Q: What surface does this binder cover on its target, a PIN family toxin component of a toxin-antitoxin system from Chryseotalea sp. WA131a?

Target sequence: MMKRNFFVFDTNALISAFLVKNSTSDKAFRKAIERGALAISEAAITEFLEVLWRPKFDAYFTPEERIEIIKEVERYAVTFSASEHINASTDPDDNLFLELALAANADCIISGDPHLRTLHPFRGIPIYSASDFLRLF

Starting 67-residue minibinder: MKIEPSEELKKFLLELAKEEGFSEEEYKEFVSIFAEGSPPSDNEKLWARVYFKSFLYMLRKEEKKKR

Structure prediction before any mutation:
Amino acid sequence: MMKRNFFVFDTNALISAFLVKNSTSDKAFRKAIERGALAISEAAITEFLEVLWRPKFDAYFTPEERIEIIKEVERYAVTFSASEHINASTDPDDNLFLELALAANADCIISGDPHLRTLHPFRGIPIYSASDFLRLF
Amino acid sequence: MKIEPSEELKKFLLELAKEEGFSEEEYKEFVSIFAEGSPPSDNEKLWARVYFKSFLYMLRKEEKKKR
């Protein structure tokens, strides 16, 4: 039985994947779903939804396109329930991705956030930018 | 031929609508689109919440455009 790979994208990395076709973030997302699946949790998908629907993205996505993005994420996502509480970052929005990565035994976290990036590696889980992920994975 | 949603699914969607503050009209529209089939699994309940909130956001953007 072959082991399935799981990848955690922070919210901005995941939204960025849909902003510009063939961007570094788009390529990272496509590589992740080719090699395995997205790991999500209720906390992670709730934040993704809240951010995706912010007015600042009205210039980039119609409401219908946002629904299609959500369907695309659902297609490749596997849901995990995080039980361990992590407070490794002062930003509580960062800690939910660390908790998710531990619950999924993720192969890496993809993030451009300096607060998350400085924690690399977190309990043996790499934290890569999208460009590092493309180069190293 | 339309298939009525299960009573468990109807109860779940009604409770979710109350939690999210949906009007009865918004609830009926959502149910008419999504509430068909068997009782939902835990994963299906999660994604129903995601889509429920997404349709709330979408409907409220459509209301603002009519101004």

A: It covers a mostly helical face. The target's Ile45, Leu49, Trp53, Ile67 and Ile70 offer a hydrophobic strip, bordered by charged residues such as Glu42, Lys71 and Glu74, with strand residues Ile40 and Thr79 at one end. The binder lays its third helix along it. All structures and binding outcomes here are computed, and none has been measured.

Q: Each step alters the baseline, the best binder so far. Does p.Asn43Asp + p.Tyr57Phe outperform the starting design?

A: Yes, it is predicted to, and it becomes the baseline. In a binder loop, Asp43 rests against the target's Thr79, where Asn43 makes a hydrogen bond. On the third helix, Phe57 lies against the target's Trp53, as tyrosine does. Shedding a hydroxyl may suit that hydrophobic neighbor, but either swap could supply the gain.

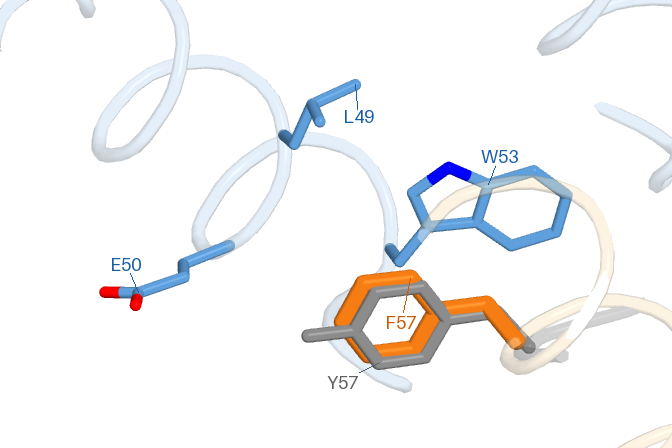
The p.Tyr57Phe swap, old side chain gray and new one orange, with the target's Leu49, Glu50 and Trp53 in blue. These views use one predicted model apiece and draw its polar contacts as dashes; the discussion ignores those that don't recur across predictions.

Q: Assess whether p.Gly37Asn + p.Pro39Asn damages predicted binding.

A: It does; predicted binding suffers, and the baseline stays. Gly37, on the second helix, grazes the target's Lys71 and Glu74, while loop residue Pro39 leans on Glu74. The variant has no reliable modelled placement, so contacts cannot explain the loss.

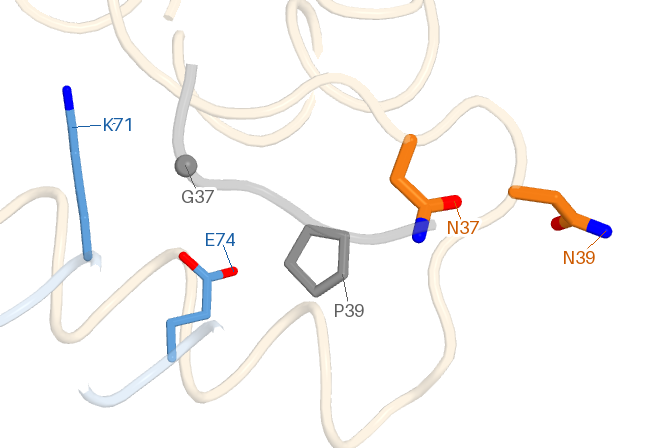
The p.Gly37Asn + p.Pro39Asn variant laid onto the earlier design's pose, near the target's Lys71 and Glu74.

Q: Is p.Ile33Phe + p.Glu36Tyr expected to bind less well than the baseline?

A: Yes, much weaker binding is predicted, so both swaps are dropped. On the second helix, Ile33 meets the target's Ile67, and Glu36 forms a salt bridge with its Lys71. Two aromatic rings add bulk and remove that charge pairing, but the variant's position is too uncertain to show what matters.

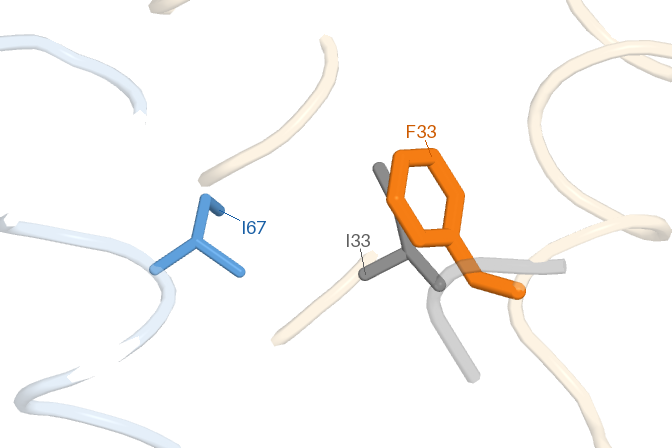
The p.Ile33Phe swap beside the target's Ile67.

Q: I'm deciding whether to order p.Gly37Asn + p.Glu44Pro + p.Leu46Phe. Is it predicted to bind better or worse than the baseline?

A: Better, by prediction, and all three carry forward. Leu46, on the third helix, touches the target's Glu42, whereas Phe46 spreads across Ile40, Ser41, Glu42, Ile45 and Thr79. Asn37 reaches the target's Ile67, and position 44 has no lasting contact either way. The binder's Ser38 also gains a hydrogen bond to the target's Glu74. A broad ring filling out the patch is a plausible cause, though it isn't tested alone.

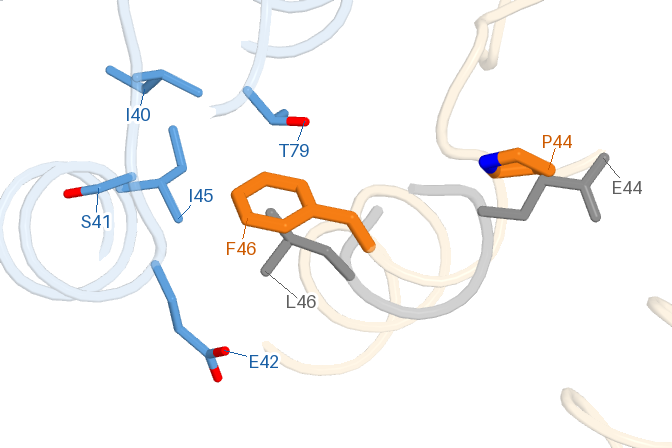
The p.Leu46Phe and p.Glu44Pro swaps, with the target's Ile40, Ser41, Glu42, Ile45 and Thr79.

Q: Does p.Ile33Val + p.Lys53Arg outperform the baseline?

A: No, they are predicted to perform alike, and the baseline holds. Val33 settles against the target's Ile67, which Ile33 now only brushes. On the third helix, Arg53 keeps lysine's hydrogen bond to the target's Thr46 and its contact with Leu49, but lacks the salt bridge to Glu42. These changes may offset each other.

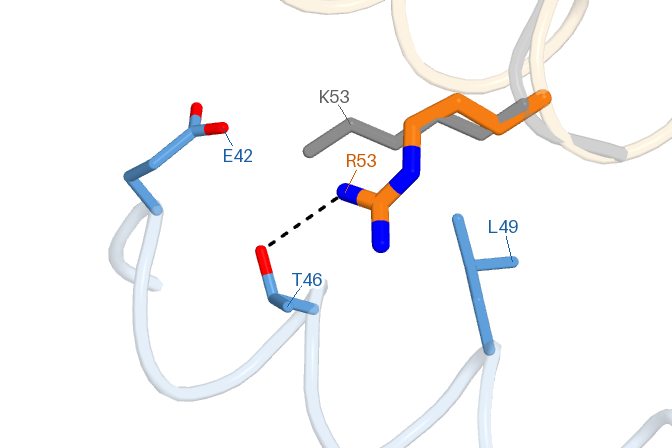
The p.Lys53Arg swap among the target's Glu42, Thr46 and Leu49.

Q: Assess whether p.Pro39Asn alone damages modelled binding.

A: It doesn't; predicted binding improves, making this the baseline. Proline only leans on the target's Glu74. Asn39 hydrogen-bonds to Glu74 through both backbone and side chain, bonds to the backbone of Lys71 and touches Arg75. Unlike proline, it has a backbone NH to donate, which probably suits this polar edge. The binder now holds both asparagines that fare poorly in the second step, so their effect seems to depend on the surrounding sequence.

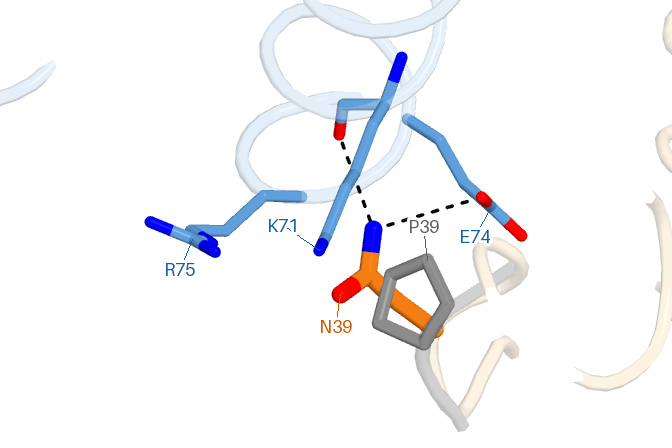
The p.Pro39Asn swap beside the target's Lys71, Glu74 and Arg75.

Q: Is p.Glu36Trp + p.Phe46Tyr predicted to bind less well?

A: Yes, weaker binding is expected, and neither swap is kept. Trp36, like Glu36 in this baseline, hardly reaches the target's Lys71. Tyr46 retains the target's Ile40 and Thr79 but lets go of Ser41, Glu42 and Ile45, and the binder's Asn39 loses side-chain contact with Glu74. The added hydroxyl may unsettle the ring, though tryptophan could share the blame.

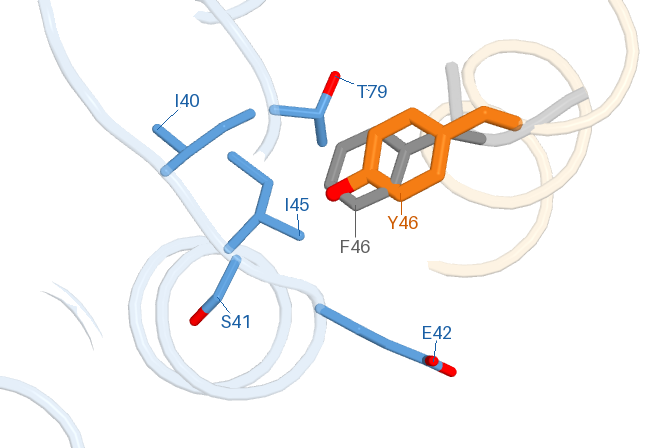
The p.Phe46Tyr swap with the target's Ile40, Ser41, Glu42, Ile45 and Thr79.

Q: If I order p.Ile33Leu + p.Pro40Ala, is better or worse binding expected?

A: Better; modelled binding improves, and the pair joins the baseline. Ile33 by now has no persistent contact, whereas Leu33 nestles against the target's Ile67, perhaps because its branch sits farther from the backbone. In the loop, Ala40 skims the target's Glu74, where proline makes no regular contact. The binder's Asp43 gains a hydrogen bond to Thr79, while Asn39 loses its side-chain bond to Glu74. The credit cannot be split between the swaps.

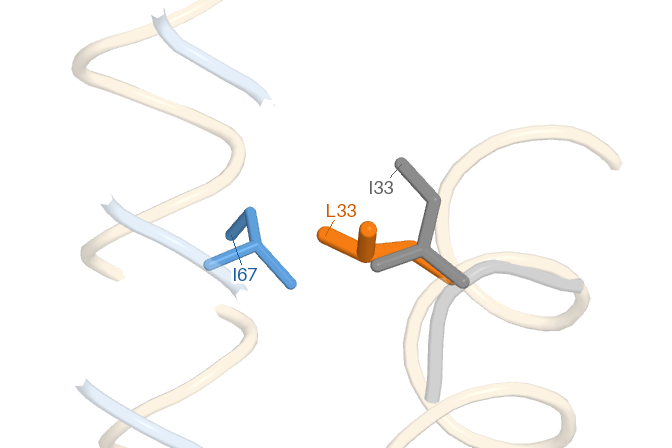
The p.Ile33Leu swap next to the target's Ile67.

Q: Does p.Asn39Arg + p.Trp47His + p.Val50Ile outperform the baseline?

A: No, it is predicted to underperform badly and is set aside. In the baseline, Asn39 holds the target's Glu74, while on the third helix Trp47 covers the target's Ile45, Val73, Glu74 and Ala77, and Val50 sits on Ile45 and Leu49. Histidine offers less hydrophobic surface and isoleucine needs more room, but without a dependable pose those explanations are guesses.

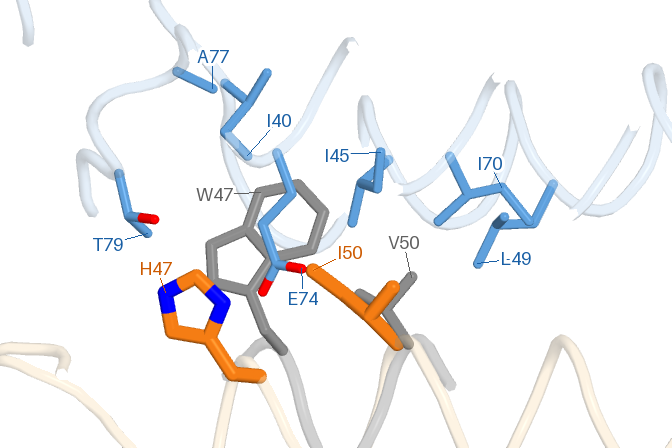
The p.Trp47His and p.Val50Ile swaps, with target residues including Ile45, Leu49, Glu74 and Ala77.

Q: Assess whether p.Ser38Arg + p.Trp47Val damages predicted binding.

A: It does; computed binding suffers, so the baseline stands. Arg38, in the loop, gives up serine's hydrogen bond to the target's Glu74 and scarcely touches it, despite the opposite charge. Val47 loses tryptophan's hold on the target's Ile45, Val73 and Ala77, and the binder's Val50, Ser54 and Met58 also shed contacts. Valine is probably too small to replace the ring, although the lost bond may matter too.

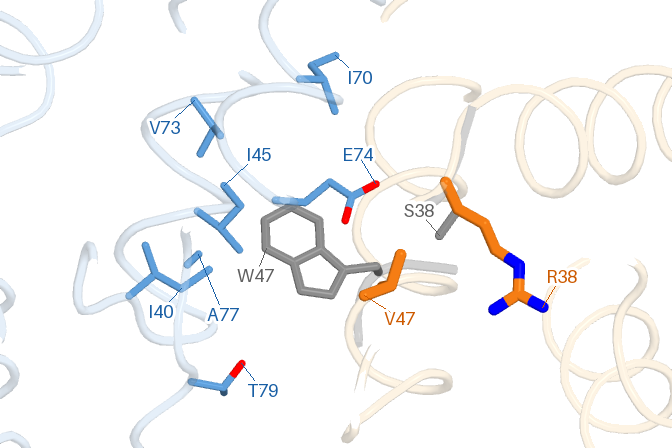
The p.Trp47Val and p.Ser38Arg swaps, with target residues including Ile45, Val73, Glu74 and Ala77.

Q: Would p.Leu33Ala be expected to bind less well?

A: Yes, far weaker binding is predicted, and leucine stays. Ala33 no longer holds contact with the target's Ile67. This lone swap suggests the position needs hydrophobic bulk. Earlier baselines manage with an Ile33 that makes little contact, however, so the lost contact may not explain the whole drop.

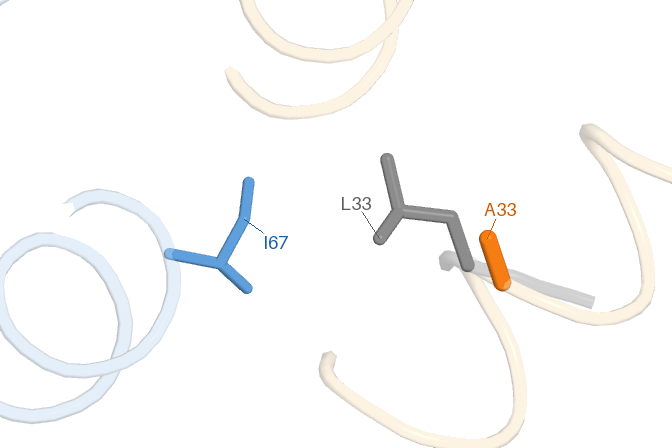
The p.Leu33Ala swap beside the target's Ile67.

Q: I'm weighing an order of p.Leu33Ile + p.Val50Met. Better or worse?

A: Far worse in the prediction, so the baseline is unchanged. Ile33 still meets the target's Ile67, and Met50 still meets its Ile45 and Leu49. Around them, the binder loses the Lys53 salt bridge to Glu42, the Asp43 hydrogen bond to Thr79 and the Trp47 contact with Ala77. The longer methionine may nudge the helix out of place, but its effect isn't separated from that of Ile33.

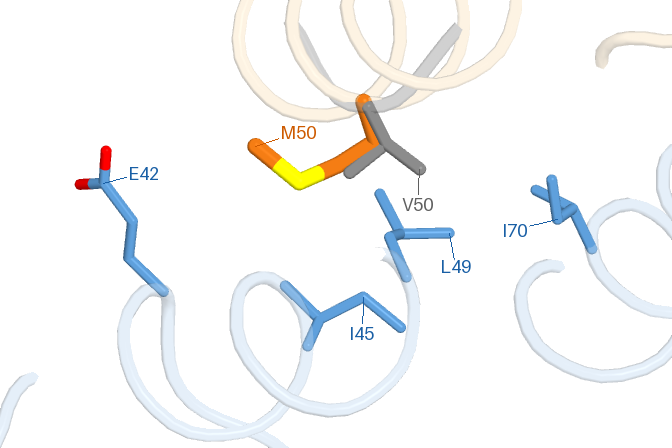
The p.Val50Met swap among the target's Glu42, Ile45, Leu49 and Ile70.

Q: Does p.Glu29Arg + p.Asn39Ile outperform the baseline?

A: No, the predictions are about level, and neither is adopted here. Position 29, on the second helix, stays clear of the target. Ile39 lies against the target's Lys71, Glu74 and Arg75 and preserves the backbone hydrogen bond to Glu74. That suggests the backbone matters more at this position than asparagine's amide.

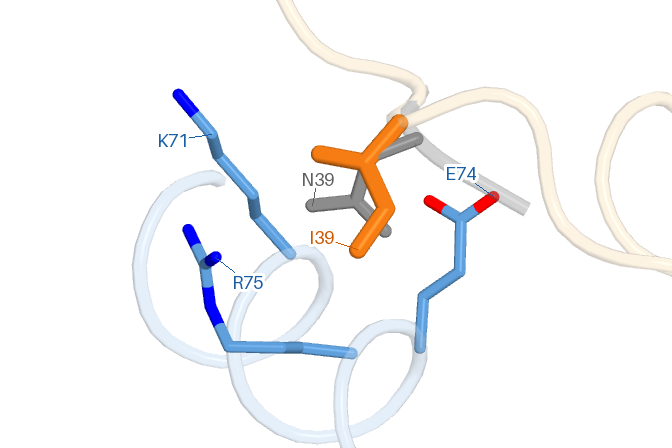
The p.Asn39Ile swap with the target's Lys71, Glu74 and Arg75.

Q: Assess whether p.Phe46Tyr + p.Phe57Tyr damages computed binding.

A: It does; expected binding falls, and both phenylalanines remain. Tyr46 keeps most of phenylalanine's neighbors and hydrogen-bonds to the backbone of the target's Ser41, while Tyr57 still lies on the target's Leu49 and Trp53. However, the binder's Trp47 shifts from Ile45 and Ala77 toward Ile40, and its Asp43 loses the bond to Thr79. The new hydrogen bond apparently doesn't repay that disturbance. Both variants with Tyr46 fall short, though each carries another swap.

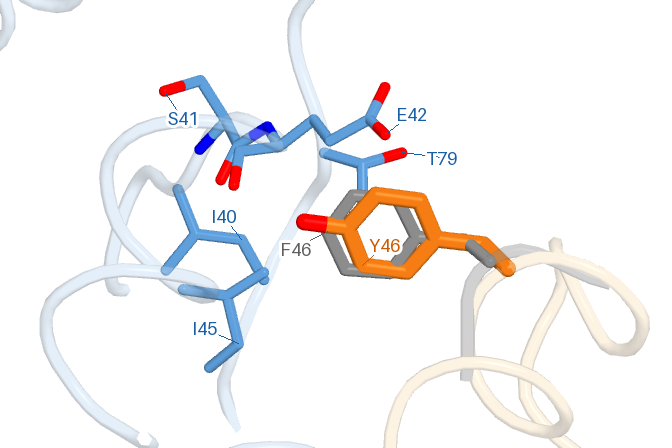
The p.Phe46Tyr swap against the target's Ile40, Ser41, Glu42, Ile45 and Thr79.

Q: Is p.Glu20Ala + p.Glu29Arg expected to bind less well?

A: No; better binding is predicted, and this becomes the baseline. Neither position, on the first and second helices respectively, has a sustained target contact before or after, so contacts don't explain the gain. Removing two negative charges and adding a positive one might help through overall charge or the binder's own fold.

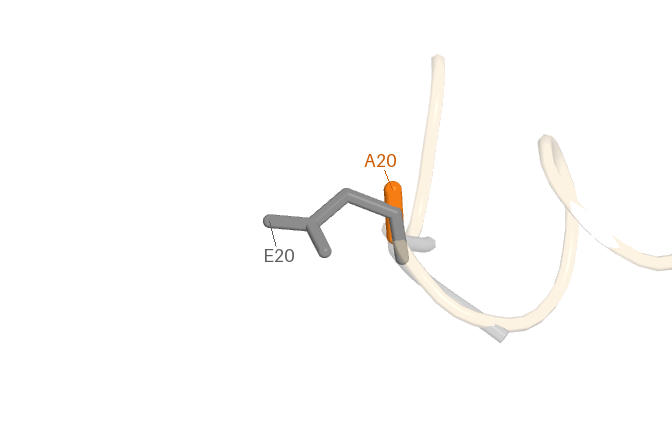
The p.Glu20Ala swap, with no target residue close enough to draw.

Q: I'm considering ordering p.Lys45Tyr + p.Met58Ile. Is it predicted to bind better or worse?

A: Neither; predicted binding is about the same, so the baseline is retained. Both sit on the third helix. Position 45 doesn't engage the target with either side chain, and Ile58 touches the target's Trp53 and Ile67 just as methionine does. One hydrophobic side chain seems able to stand in for the other.

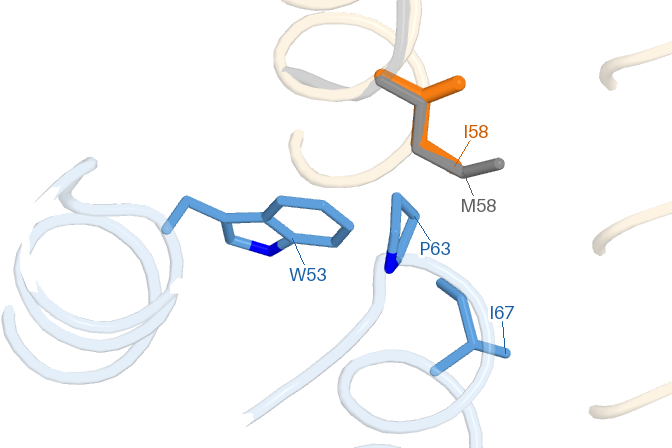
The p.Met58Ile swap near the target's Trp53, Pro63 and Ile67.

Q: Does p.Pro5Val + p.Glu36Arg outperform the baseline?

A: No, they perform alike in the model, and the swaps are left out. Position 5, in a loop, is away from the interface. Arg36 only grazes the target's Lys71, as Glu36 does, which may be why reversing the charge shows little effect.

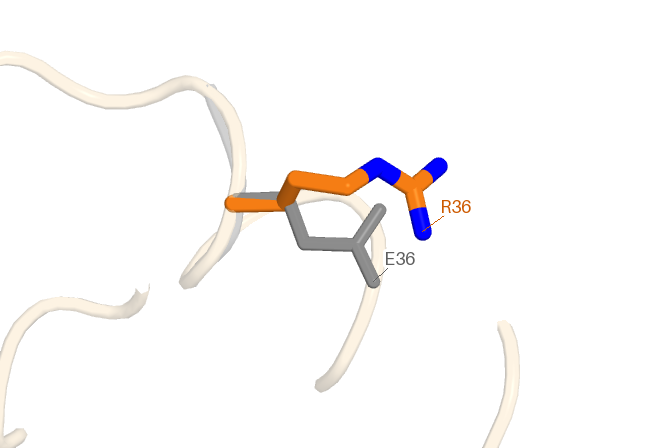
The p.Glu36Arg swap, with no target residue near enough to be shown.

Q: Which design is best overall?

A: The baseline reached with p.Glu20Ala + p.Glu29Arg. It is predicted to bind far better than the start, with a confidently modelled interface. In full, it carries p.Glu20Ala + p.Glu29Arg + p.Ile33Leu + p.Gly37Asn + p.Pro39Asn + p.Pro40Ala + p.Asn43Asp + p.Glu44Pro + p.Leu46Phe + p.Tyr57Phe.

Final sequence: MKIEPSEELKKFLLELAKEAGFSEEEYKRFVSLFAENSNASDDPKFWARVYFKSFLFMLRKEEKKKR

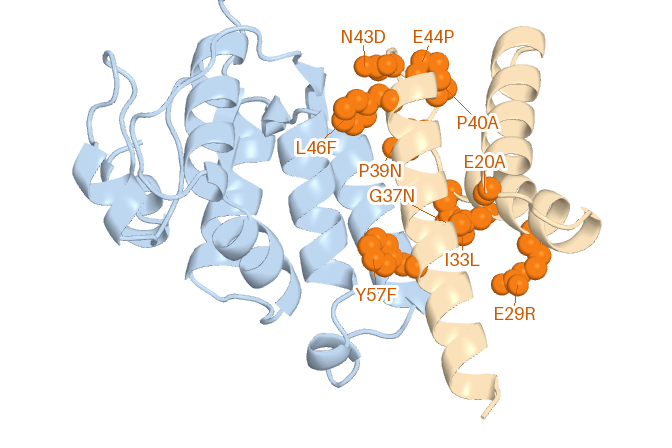
The whole final complex, target pale blue and binder pale orange, with side chains that differ from the start as orange spheres.

Q: What does this target want from a binder?

A: The predictions favor a well-fitted hydrophobic face. The binder's Phe46 and Trp47 supply broad rings around the target's Ile45, compact Val50 sits on Ile45 and Leu49, Phe57 and a hydrophobic residue at 58 cover Trp53, and Leu33 meets Ile67.

Around that face, the favored design has polar partners. The binder's Ser38, Tyr51 and the backbone of position 39 hydrogen-bond to the target's Glu74, Asp43 bonds to Thr79, Arg49 and Lys53 pair with Glu42, and Lys61 pairs with Asp58.

The clearest things to avoid, by prediction, are alanine at binder position 33 and, in the later loop, proline at 39. The predictions also lean against tyrosine at 46, smaller residues at 47, larger ones at 50 and aromatic rings at 33 or 36, though that evidence comes only from combined swaps.